A binder at this site on methylmalonic aciduria and homocystinuria type D protein faces a mixed surface. Acidic helices lie beside long loops whose exposed backbone offers hydrogen bonds, with small nonpolar patches in between. The problem is to satisfy the polar groups while covering the greasy ones.

Target sequence: MMLISHEGNEVEVSAVPVPRPLMREVAHVFKNIKIDDAVVAVPTCQRSRMELVNWGEDAAVEKDRLLEVFAAFGKHLCEDLAARGHWADYIDPCSGLPTIAKDGTSVYDEVAGVQALLKYDVSQAGPCKILLHPKWGSAVYPATCFTTAPQDVVTAVLGAYRT

The starting binder has 89 residues, with three helices and a long loop between the second and third.

Starting sequence: MKLTKEQKKRRKKLRKKNKKKAKKLRKLAREVIKEDDDPVAQENAERLIFRLSSFDEPAVYGPPINESMEERFDRIEKALNIRLEEAKQ

Predicted starting complex, target first:
């Protein structure tokens, strides 16, 4: 896990080999990925300025901001990995669908994914699953990229984003 | 970030537009559930219904209130129509 700065915002980032139980979901979400493929996840967490369960304009504006930060990061990361000859894509946090692959029809479960990848706790509030960050509690916005690049390549690329 | 009066008015309009579009897309997702007996397709349609309901209920990681949501609605609609076409085969 590392903290990187992207467009003036701090993003907690990890490069994690996708474990076998999560590979079934990943292979469903990305049509070009087979269950036996080696995939590295790049789960990201941003600290939100408030708890995002709040109903209202302040929380909605904050979600809009966090989405734009992640989308810029995800686009940048995927372009860099593609320049190195690796497949990469990122999940649109709003729809749960792949951003680059336009033919995907399966929705990624972001909260369950972060729980599987990072072992963060999850709480239930009515029909909603809420991710609990070990330092920030529920003031967290999760979003994930995926790649077939080896973990050490992903870590090197992410390391260049630091400072 | 502090919104101007014009931005607040624009966002109010977008909320109303988004609620109407989300309602239409939830109906389309329910049609997928009726037409496709594949449990995986049904589960994914239910996930979309849940996300599309976030305009009516509090949602932790819900869709944005900005112009970019229109592109996402189009993307969701495309995904649902692909599933409906596959179900008809």
């Amino acid at each position: 896990m590392m903290l990187i700065s992207h467009e003036g915002n701090e993003v907690e980032v990890s490069a994690v080999p996708v474990p076998r139980p999560l590979m079934r979901e990943v292979a469903h979400v990305f049509k070009n990925i087979k269950i036996d493929d080696a995939v590295v996840a790049v789960p990201t967490c941003q600290r939100s300025r408030m708890e995002l369960v709040n109903w209202g304009e302040d929380a909605a504006v904050e979600k809009d901001r966090l989405l734009e930060v992640f989308a810029a990061f995800g686009k940048h990361l995927c372009e860099d990995l593609a320049a190195r000859g690796h497949w990469a894509d990122y999940i649109d946090p709003c729809s749960g669908l792949p951003t680059i692959a336009k033919d995907g029809t399966s929705v990624y479960d972001e909260v369950a994914g972060v729980q599987a990848l990072l072992k963060y706790d999850v709480s239930q509030a009515g029909p909603c699953k809420i991710l609990l960050h070990p330092k920030w509690g529920s003031a967290v916005y999760p979003a994930t990229c995926f790649t077939t690049a080896p973990q050490d390549v992903v870590t090197a690329v992410l390391g260049a984003y630091r400072t | 970030m502090k919104l101007t009066k014009e931005q607040k008015k624009r966002r109010k309009k977008l909320r109303k537009k988004n609620k109407k579009k989300a309602k239409k897309l939830r109906k389309l997702a329910r049609e997928v559930i009726k037409e496709d007996d594949d449990p995986v397709a049904q589960e994914n349609a239910e996930r979309l219904i849940f996300r599309l309901s976030s305009f009516d209920e509090p949602a932790v990681y819900g869709p944005p209130i900005n112009e970019s949501m229109e592109e996402r609605f189009d993307r969701i609609e495309k995904a649902l129509n692909i599933r409906l076409e596959e179900a008809k085969q």

All structures and outcomes here are predictions from modeled complexes, not measurements. Each round makes its swaps in the parent sequence, the best design so far, and is compared with it.

## Round 1

Swapping R to N at position 47, R to F at position 51 and I to Q at position 65 greatly reduces predicted binding. In the parent sequence, helix 2 uses R47 to pair with target E25 and R51 to hydrogen-bond to the backbone of target P93, C94, S95 and Y108. The variant cannot be placed reliably. Losing the arginines is a plausible cause, though the loop swap at 65 may contribute.

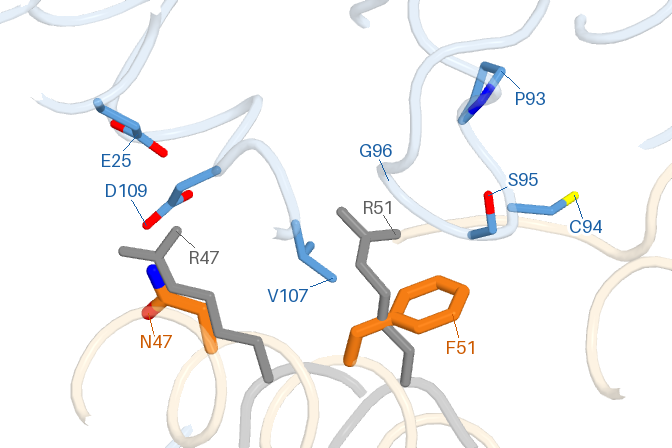
R to F at position 51 and R to N at position 47 near target E25, P93 and V107, with old side chains gray, new ones orange and target residues blue. Only one of the repeated predictions is pictured each time, with dashes for its possible hydrogen bonds; only those that persist from model to model count as bonds in the text.

## Round 2

With F to L at position 50 and N to K at position 66, the design falls far behind in the prediction. On helix 2, L50 keeps target P127 but loses C128, while loop residue K66 gains a salt bridge to target E68. Binder R75 loses a hydrogen bond and sits near the like charge of target K102. These small changes do not readily explain so large a drop.

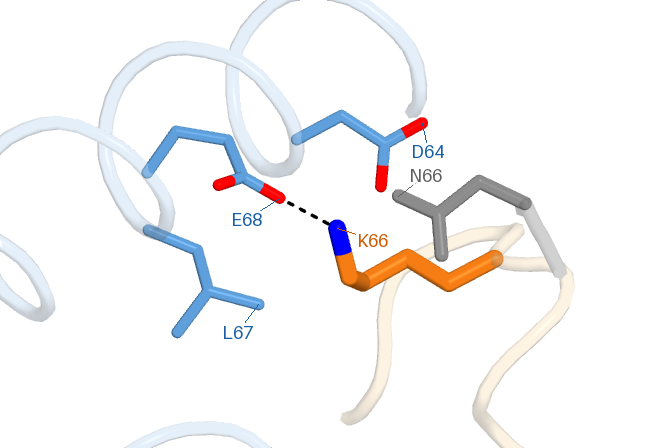
N to K at position 66, with target D64, L67 and E68.

## Round 3

N to T at position 44, R to K at position 47 and V to I at position 60 leave predicted binding essentially unchanged. On helix 2, T44 and K47 stay against target V107 but give up their predecessors' polar bonds, including the salt bridge to target E25. In the loop, I60 reaches target I130, which may compensate. The parent sequence stays.

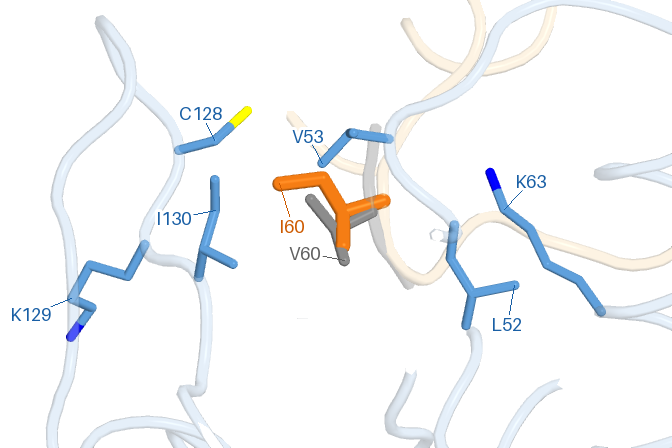
V to I at position 60, with target L52, V53 and I130.

## Round 4

Changing R to N at position 15, F to T at position 50 and P to G at position 58 is predicted to weaken binding. Helix 1 loses the R15 salt bridge to target E57, T50 only grazes target P127, and G58 loosens the loop's contact with target W55. Glycine may also make that loop more flexible.

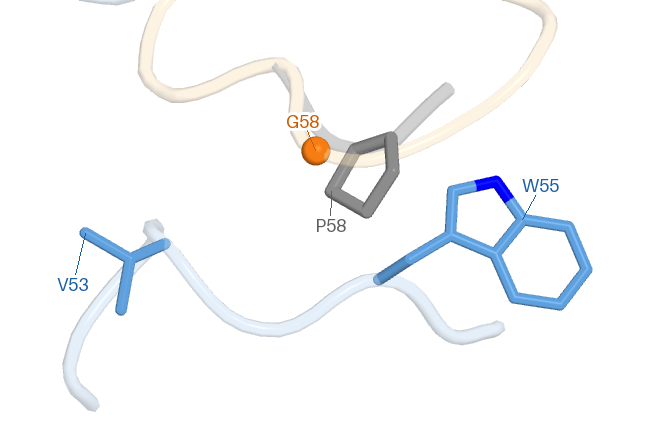
P to G at position 58, with target V53 and W55.

## Round 5

Predicted binding drops steeply with E to L at position 57, R to Y at position 72 and I to Y at position 76. On helix 3, Y72 cannot keep the salt bridge to target D92, and both tyrosines settle against target L97. Loop residue L57 finds no lasting partner. The binder shifts, perhaps to accommodate the rings, and N44 and R47 lose their hydrogen bonds to the backbone of target V107.

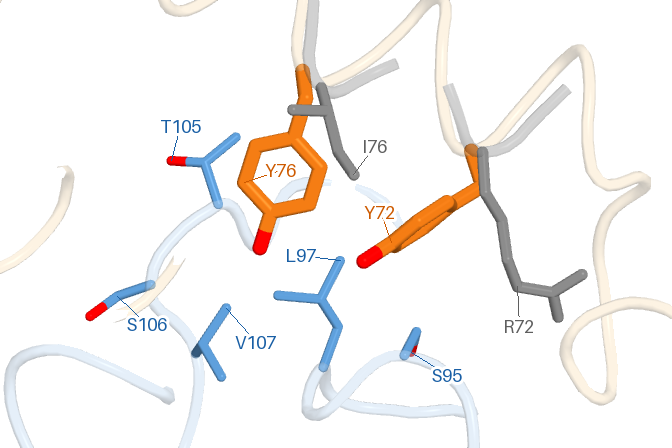
R to Y at position 72 and I to Y at position 76 near target S95, L97 and T105, with the old binder laid onto the new pose.

## Round 6

N to H at position 44, R to W at position 72 and R to D at position 75 are predicted to weaken binding severely. The model gives no dependable placement. The old side chains bonded to target S106 and V107 (from N44), D92 (from R72) and the A101 and G104 backbone (from R75). Aspartate cannot donate hydrogen bonds as arginine does, but no single swap can be blamed.

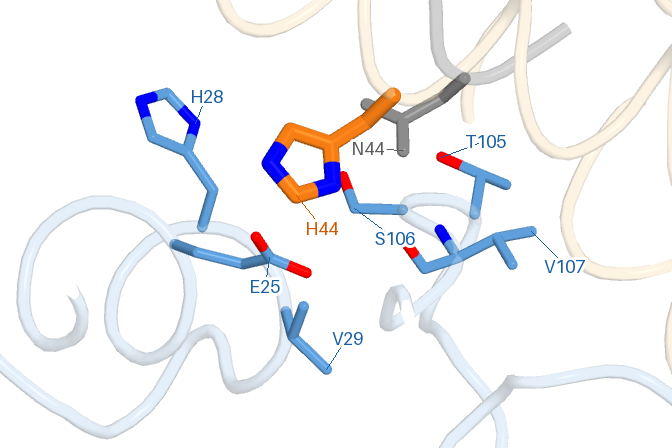
N to H at position 44, with target H28, S106 and V107.

## Round 7

The loop swaps E to M at position 57 and P to F at position 63 come out ahead in the prediction. Where the old residues made only glancing contact, M57 rests on target P127 and F63 on target C94. Binder Y61 trades target L52 and V111 for P93, E110 and a hydrogen bond to the P142 backbone, while V60 loses its backbone bond to target K63. Better nonpolar coverage may explain the gain. Both swaps enter the parent sequence.

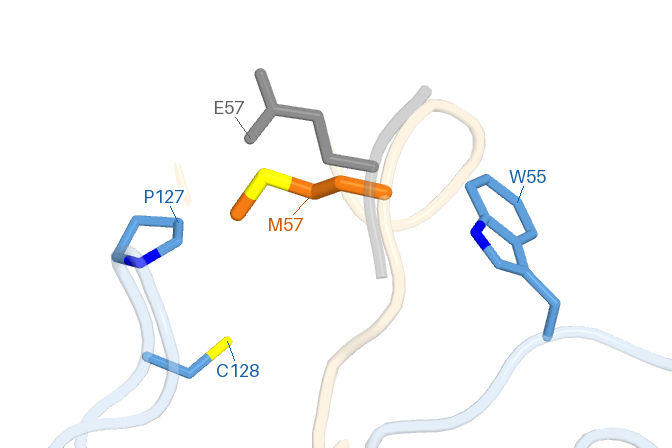
E to M at position 57, with target W55, P127 and C128.

## Round 8

Predicted binding holds level after V to I at position 60 and P to A at position 64. A64 gives up close contact with target L67, and the loop's backbone bond to target K63 moves from A59 to I60. Binder Y61 returns toward target L52 and V111. The loop seems to exchange comparable contacts, and neither swap is kept.

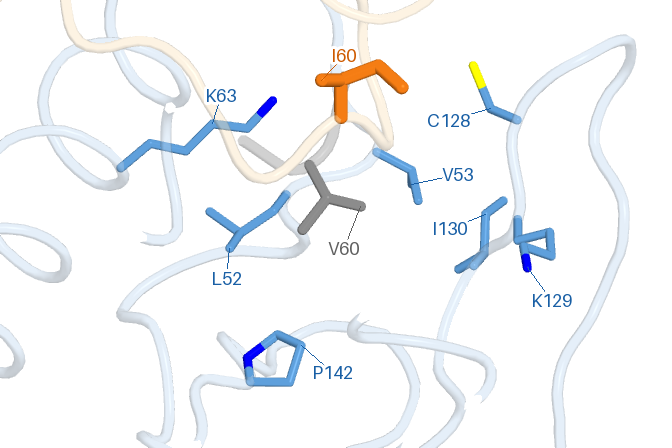
V to I at position 60, with target V53, K63 and I130.

## Round 9

R to Q at position 11, Y to H at position 61 and R to I at position 83 reduce predicted binding. H61 preserves the tyrosine's contacts, and I83 on helix 3 still meets target T105. The clearest loss is on helix 1, where neutral Q11 drops the salt bridges to target E57 and D64, suggesting that positive charge matters there.

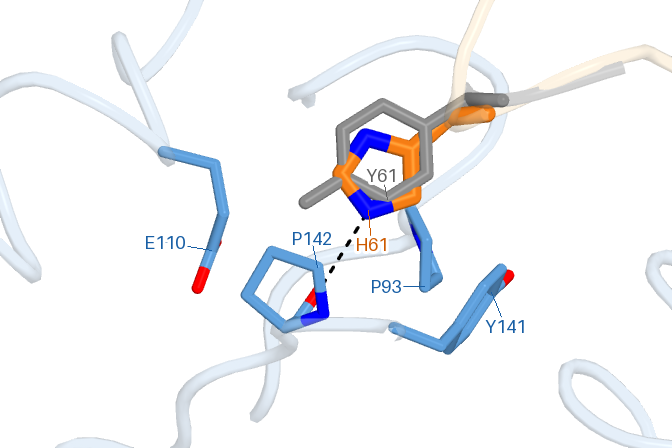
Y to H at position 61, with target P93, E110, Y141 and P142.

## Round 10

The pair Y to M at position 61 and R to L at position 72 comes out behind in the prediction. M61 still lies against target P93, Y141 and P142 but loses E110 and the hydrogen bond to P142. L72 puts a nonpolar group beside target D92, where there was a salt bridge. Either polar loss could be responsible.

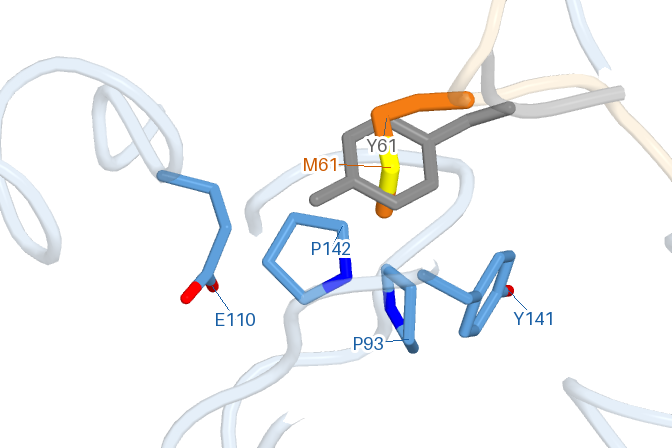
Y to M at position 61, with target P93, E110, Y141 and P142.

## Round 11

Swapping L to Q at position 3 and R to T at position 51 sharply reduces predicted binding. No trustworthy complex emerges. Near the binder's N-terminus, L3 had covered target E57 and V61. Threonine is probably too short to reach the backbone carbonyls that R51 engaged, although the two effects cannot be separated.

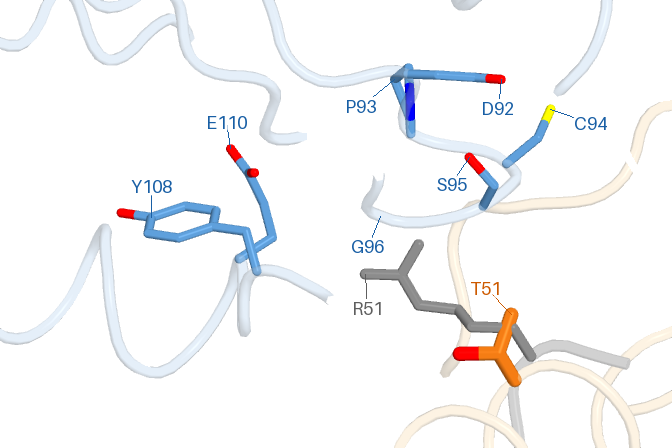
R to T at position 51, with target P93, C94 and Y108.

## Round 12

R to F at position 51 with M to V at position 57 lands far behind in the prediction. F51 touches target S95, but its ring cannot hydrogen-bond to the backbone of target P93, C94 or Y108. The shorter V57 loses target P127, and binder Y61 loses its bond to target P142. Every replacement of R51 so far accompanies a large drop, which points to its hydrogen bonds as an anchor.

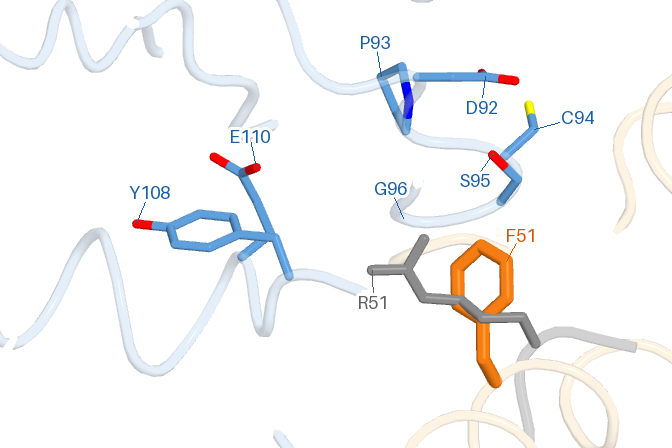
R to F at position 51, with target P93, C94, S95 and Y108.

## Round 13

Together, N to T at position 44, I to A at position 65 and R to Q at position 75 are predicted to strengthen binding. T44 hydrogen-bonds to the backbone of target T105 instead of V107, and A65 retains the main-chain bond to target D64. Q75 bonds to the backbone of target P98 and A101, while binder E71 gains a salt bridge to target K102. Removing a positive charge near that lysine may help, though no swap is isolated. All three join the parent sequence.

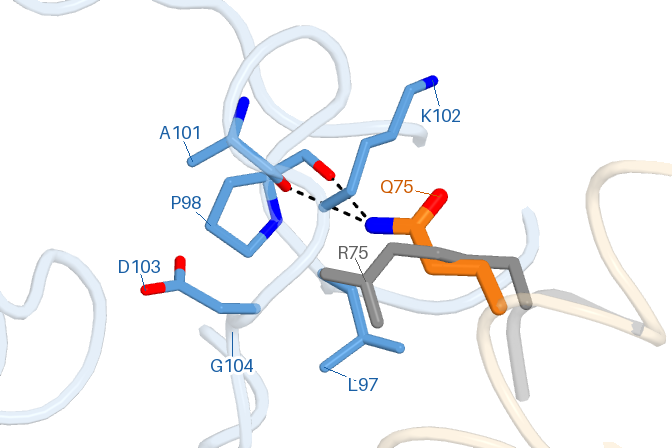
R to Q at position 75, with target P98, A101 and K102.

## Round 14

With R to Y at position 11, A to F at position 59 and I to S at position 82, predicted binding is greatly reduced. Y11 lies on the target's acidic helix without the salt bridges to E57 and D64, and S82 on helix 3 lets go of target T105. In the loop, F59 finds target V53, A125, C128 and I130, but binder M57, T44 and R51 all lose contacts. The added bulk may disturb the fit.

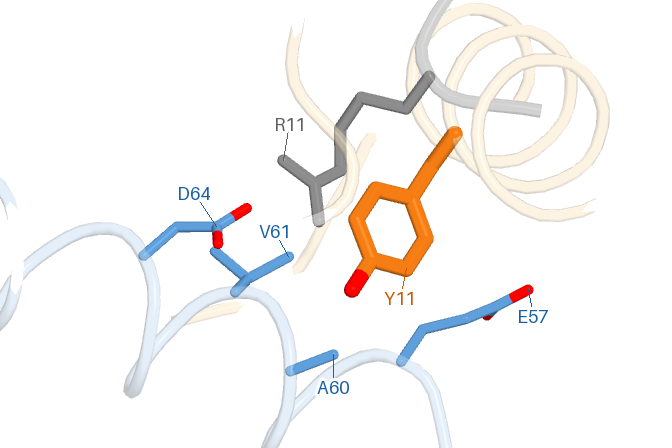
R to Y at position 11, with target E57, V61 and D64.

## Round 15

F to E at position 50, S to G at position 54 and R to H at position 83 make little difference to predicted binding. E50 largely withdraws from target P127 and C128, and position 54 on helix 2 has no regular partner either way. H83 keeps the hydrogen bond to the target T105 backbone. The F50 ring thus appears dispensable here, so it may not explain the drops in rounds 2 and 4. The parent sequence stands.

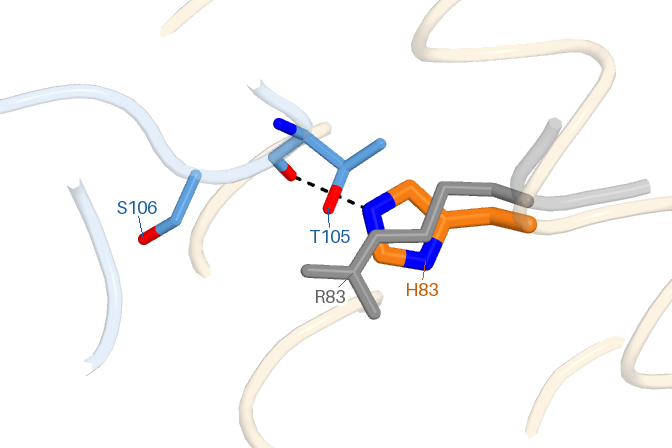
R to H at position 83, with target T105 and S106.

## Round 16

L to A at position 48, Y to F at position 61 and R to M at position 83 are predicted to weaken binding greatly. A48 on helix 2 scarcely reaches target V107. F61 keeps the ring contacts but, lacking a hydroxyl, loses the bond to target P142. M83 forfeits hydrogen bonds to target T105 and S106. Losses at separate patches may add up.

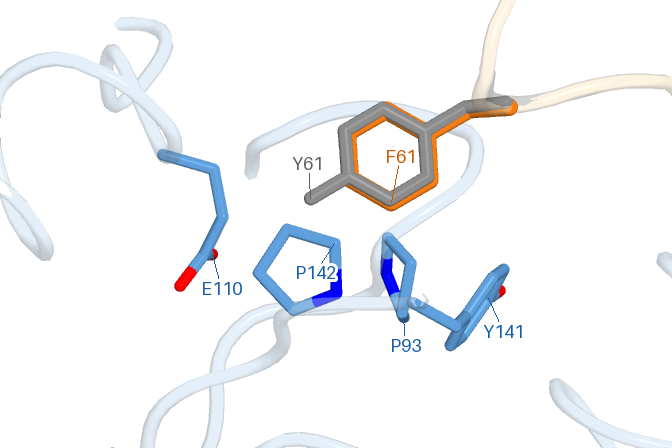
Y to F at position 61, with target P93, E110, Y141 and P142.

## Round 17

After V to I at position 60 and I to T at position 82, predicted binding is about the same. I60 fits against target C128 and I130, which valine only brushed, and T82 maintains contact with target T105. As in rounds 3 and 8, isoleucine at 60 comes with no net gain, and the swaps are set aside.

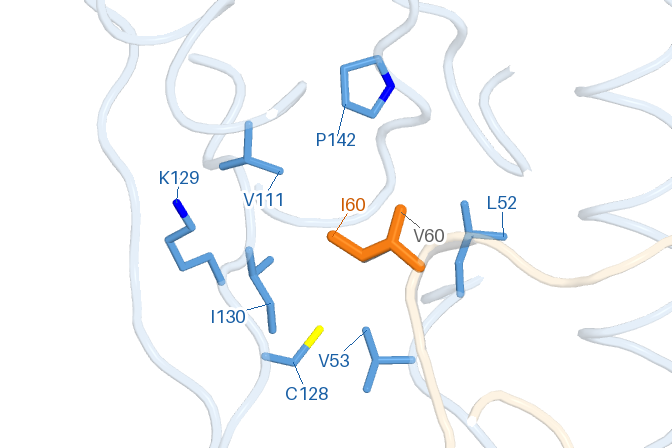
V to I at position 60, with target C128 and I130.

## What the target wants

The best design comes from round 13. It carries T44, M57, F63, A65 and Q75, and its predicted binding is improved over the start, with a confidently modeled interface.

Final sequence: MKLTKEQKKRRKKLRKKNKKKAKKLRKLAREVIKEDDDPVAQETAERLIFRLSSFDMPAVYGFPANESMEERFDQIEKALNIRLEEAKQ

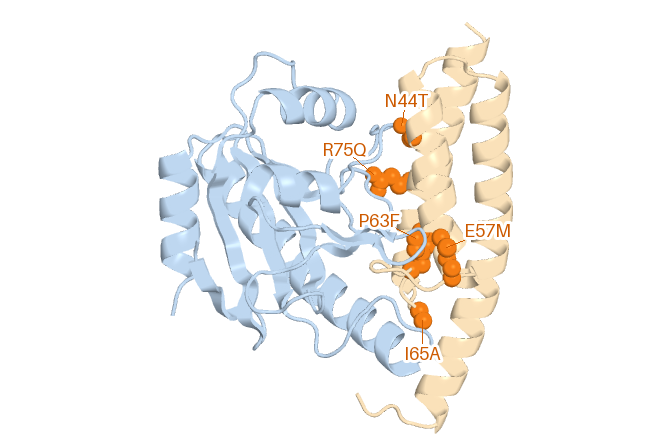
The whole final complex, with the target pale blue, the binder pale orange and side chains that differ from the start as orange spheres.

Because swaps came in groups, each preference is an inference. The predictions favor arginine at binder position 51, donating hydrogen bonds to the target's loop backbone, and at 11 and 72, facing target E57, D64 and D92. In the binder loop they favor nonpolar M57 and F63 over target P127 and C94, and a ring at 61 that also hydrogen-bonds to target P142. Neutral, polar T44 and Q75 suit the target loop running from P98 to S106, with L48 covering target V107.

Binder positions 50, 54, 60, 64, 82 and 83 each tolerate at least one replacement. The predictions disfavor exchanging the anchoring arginines for uncharged residues, removing the hydrogen-bond donor at 61, and adding aromatic bulk at 59, 72 or 76.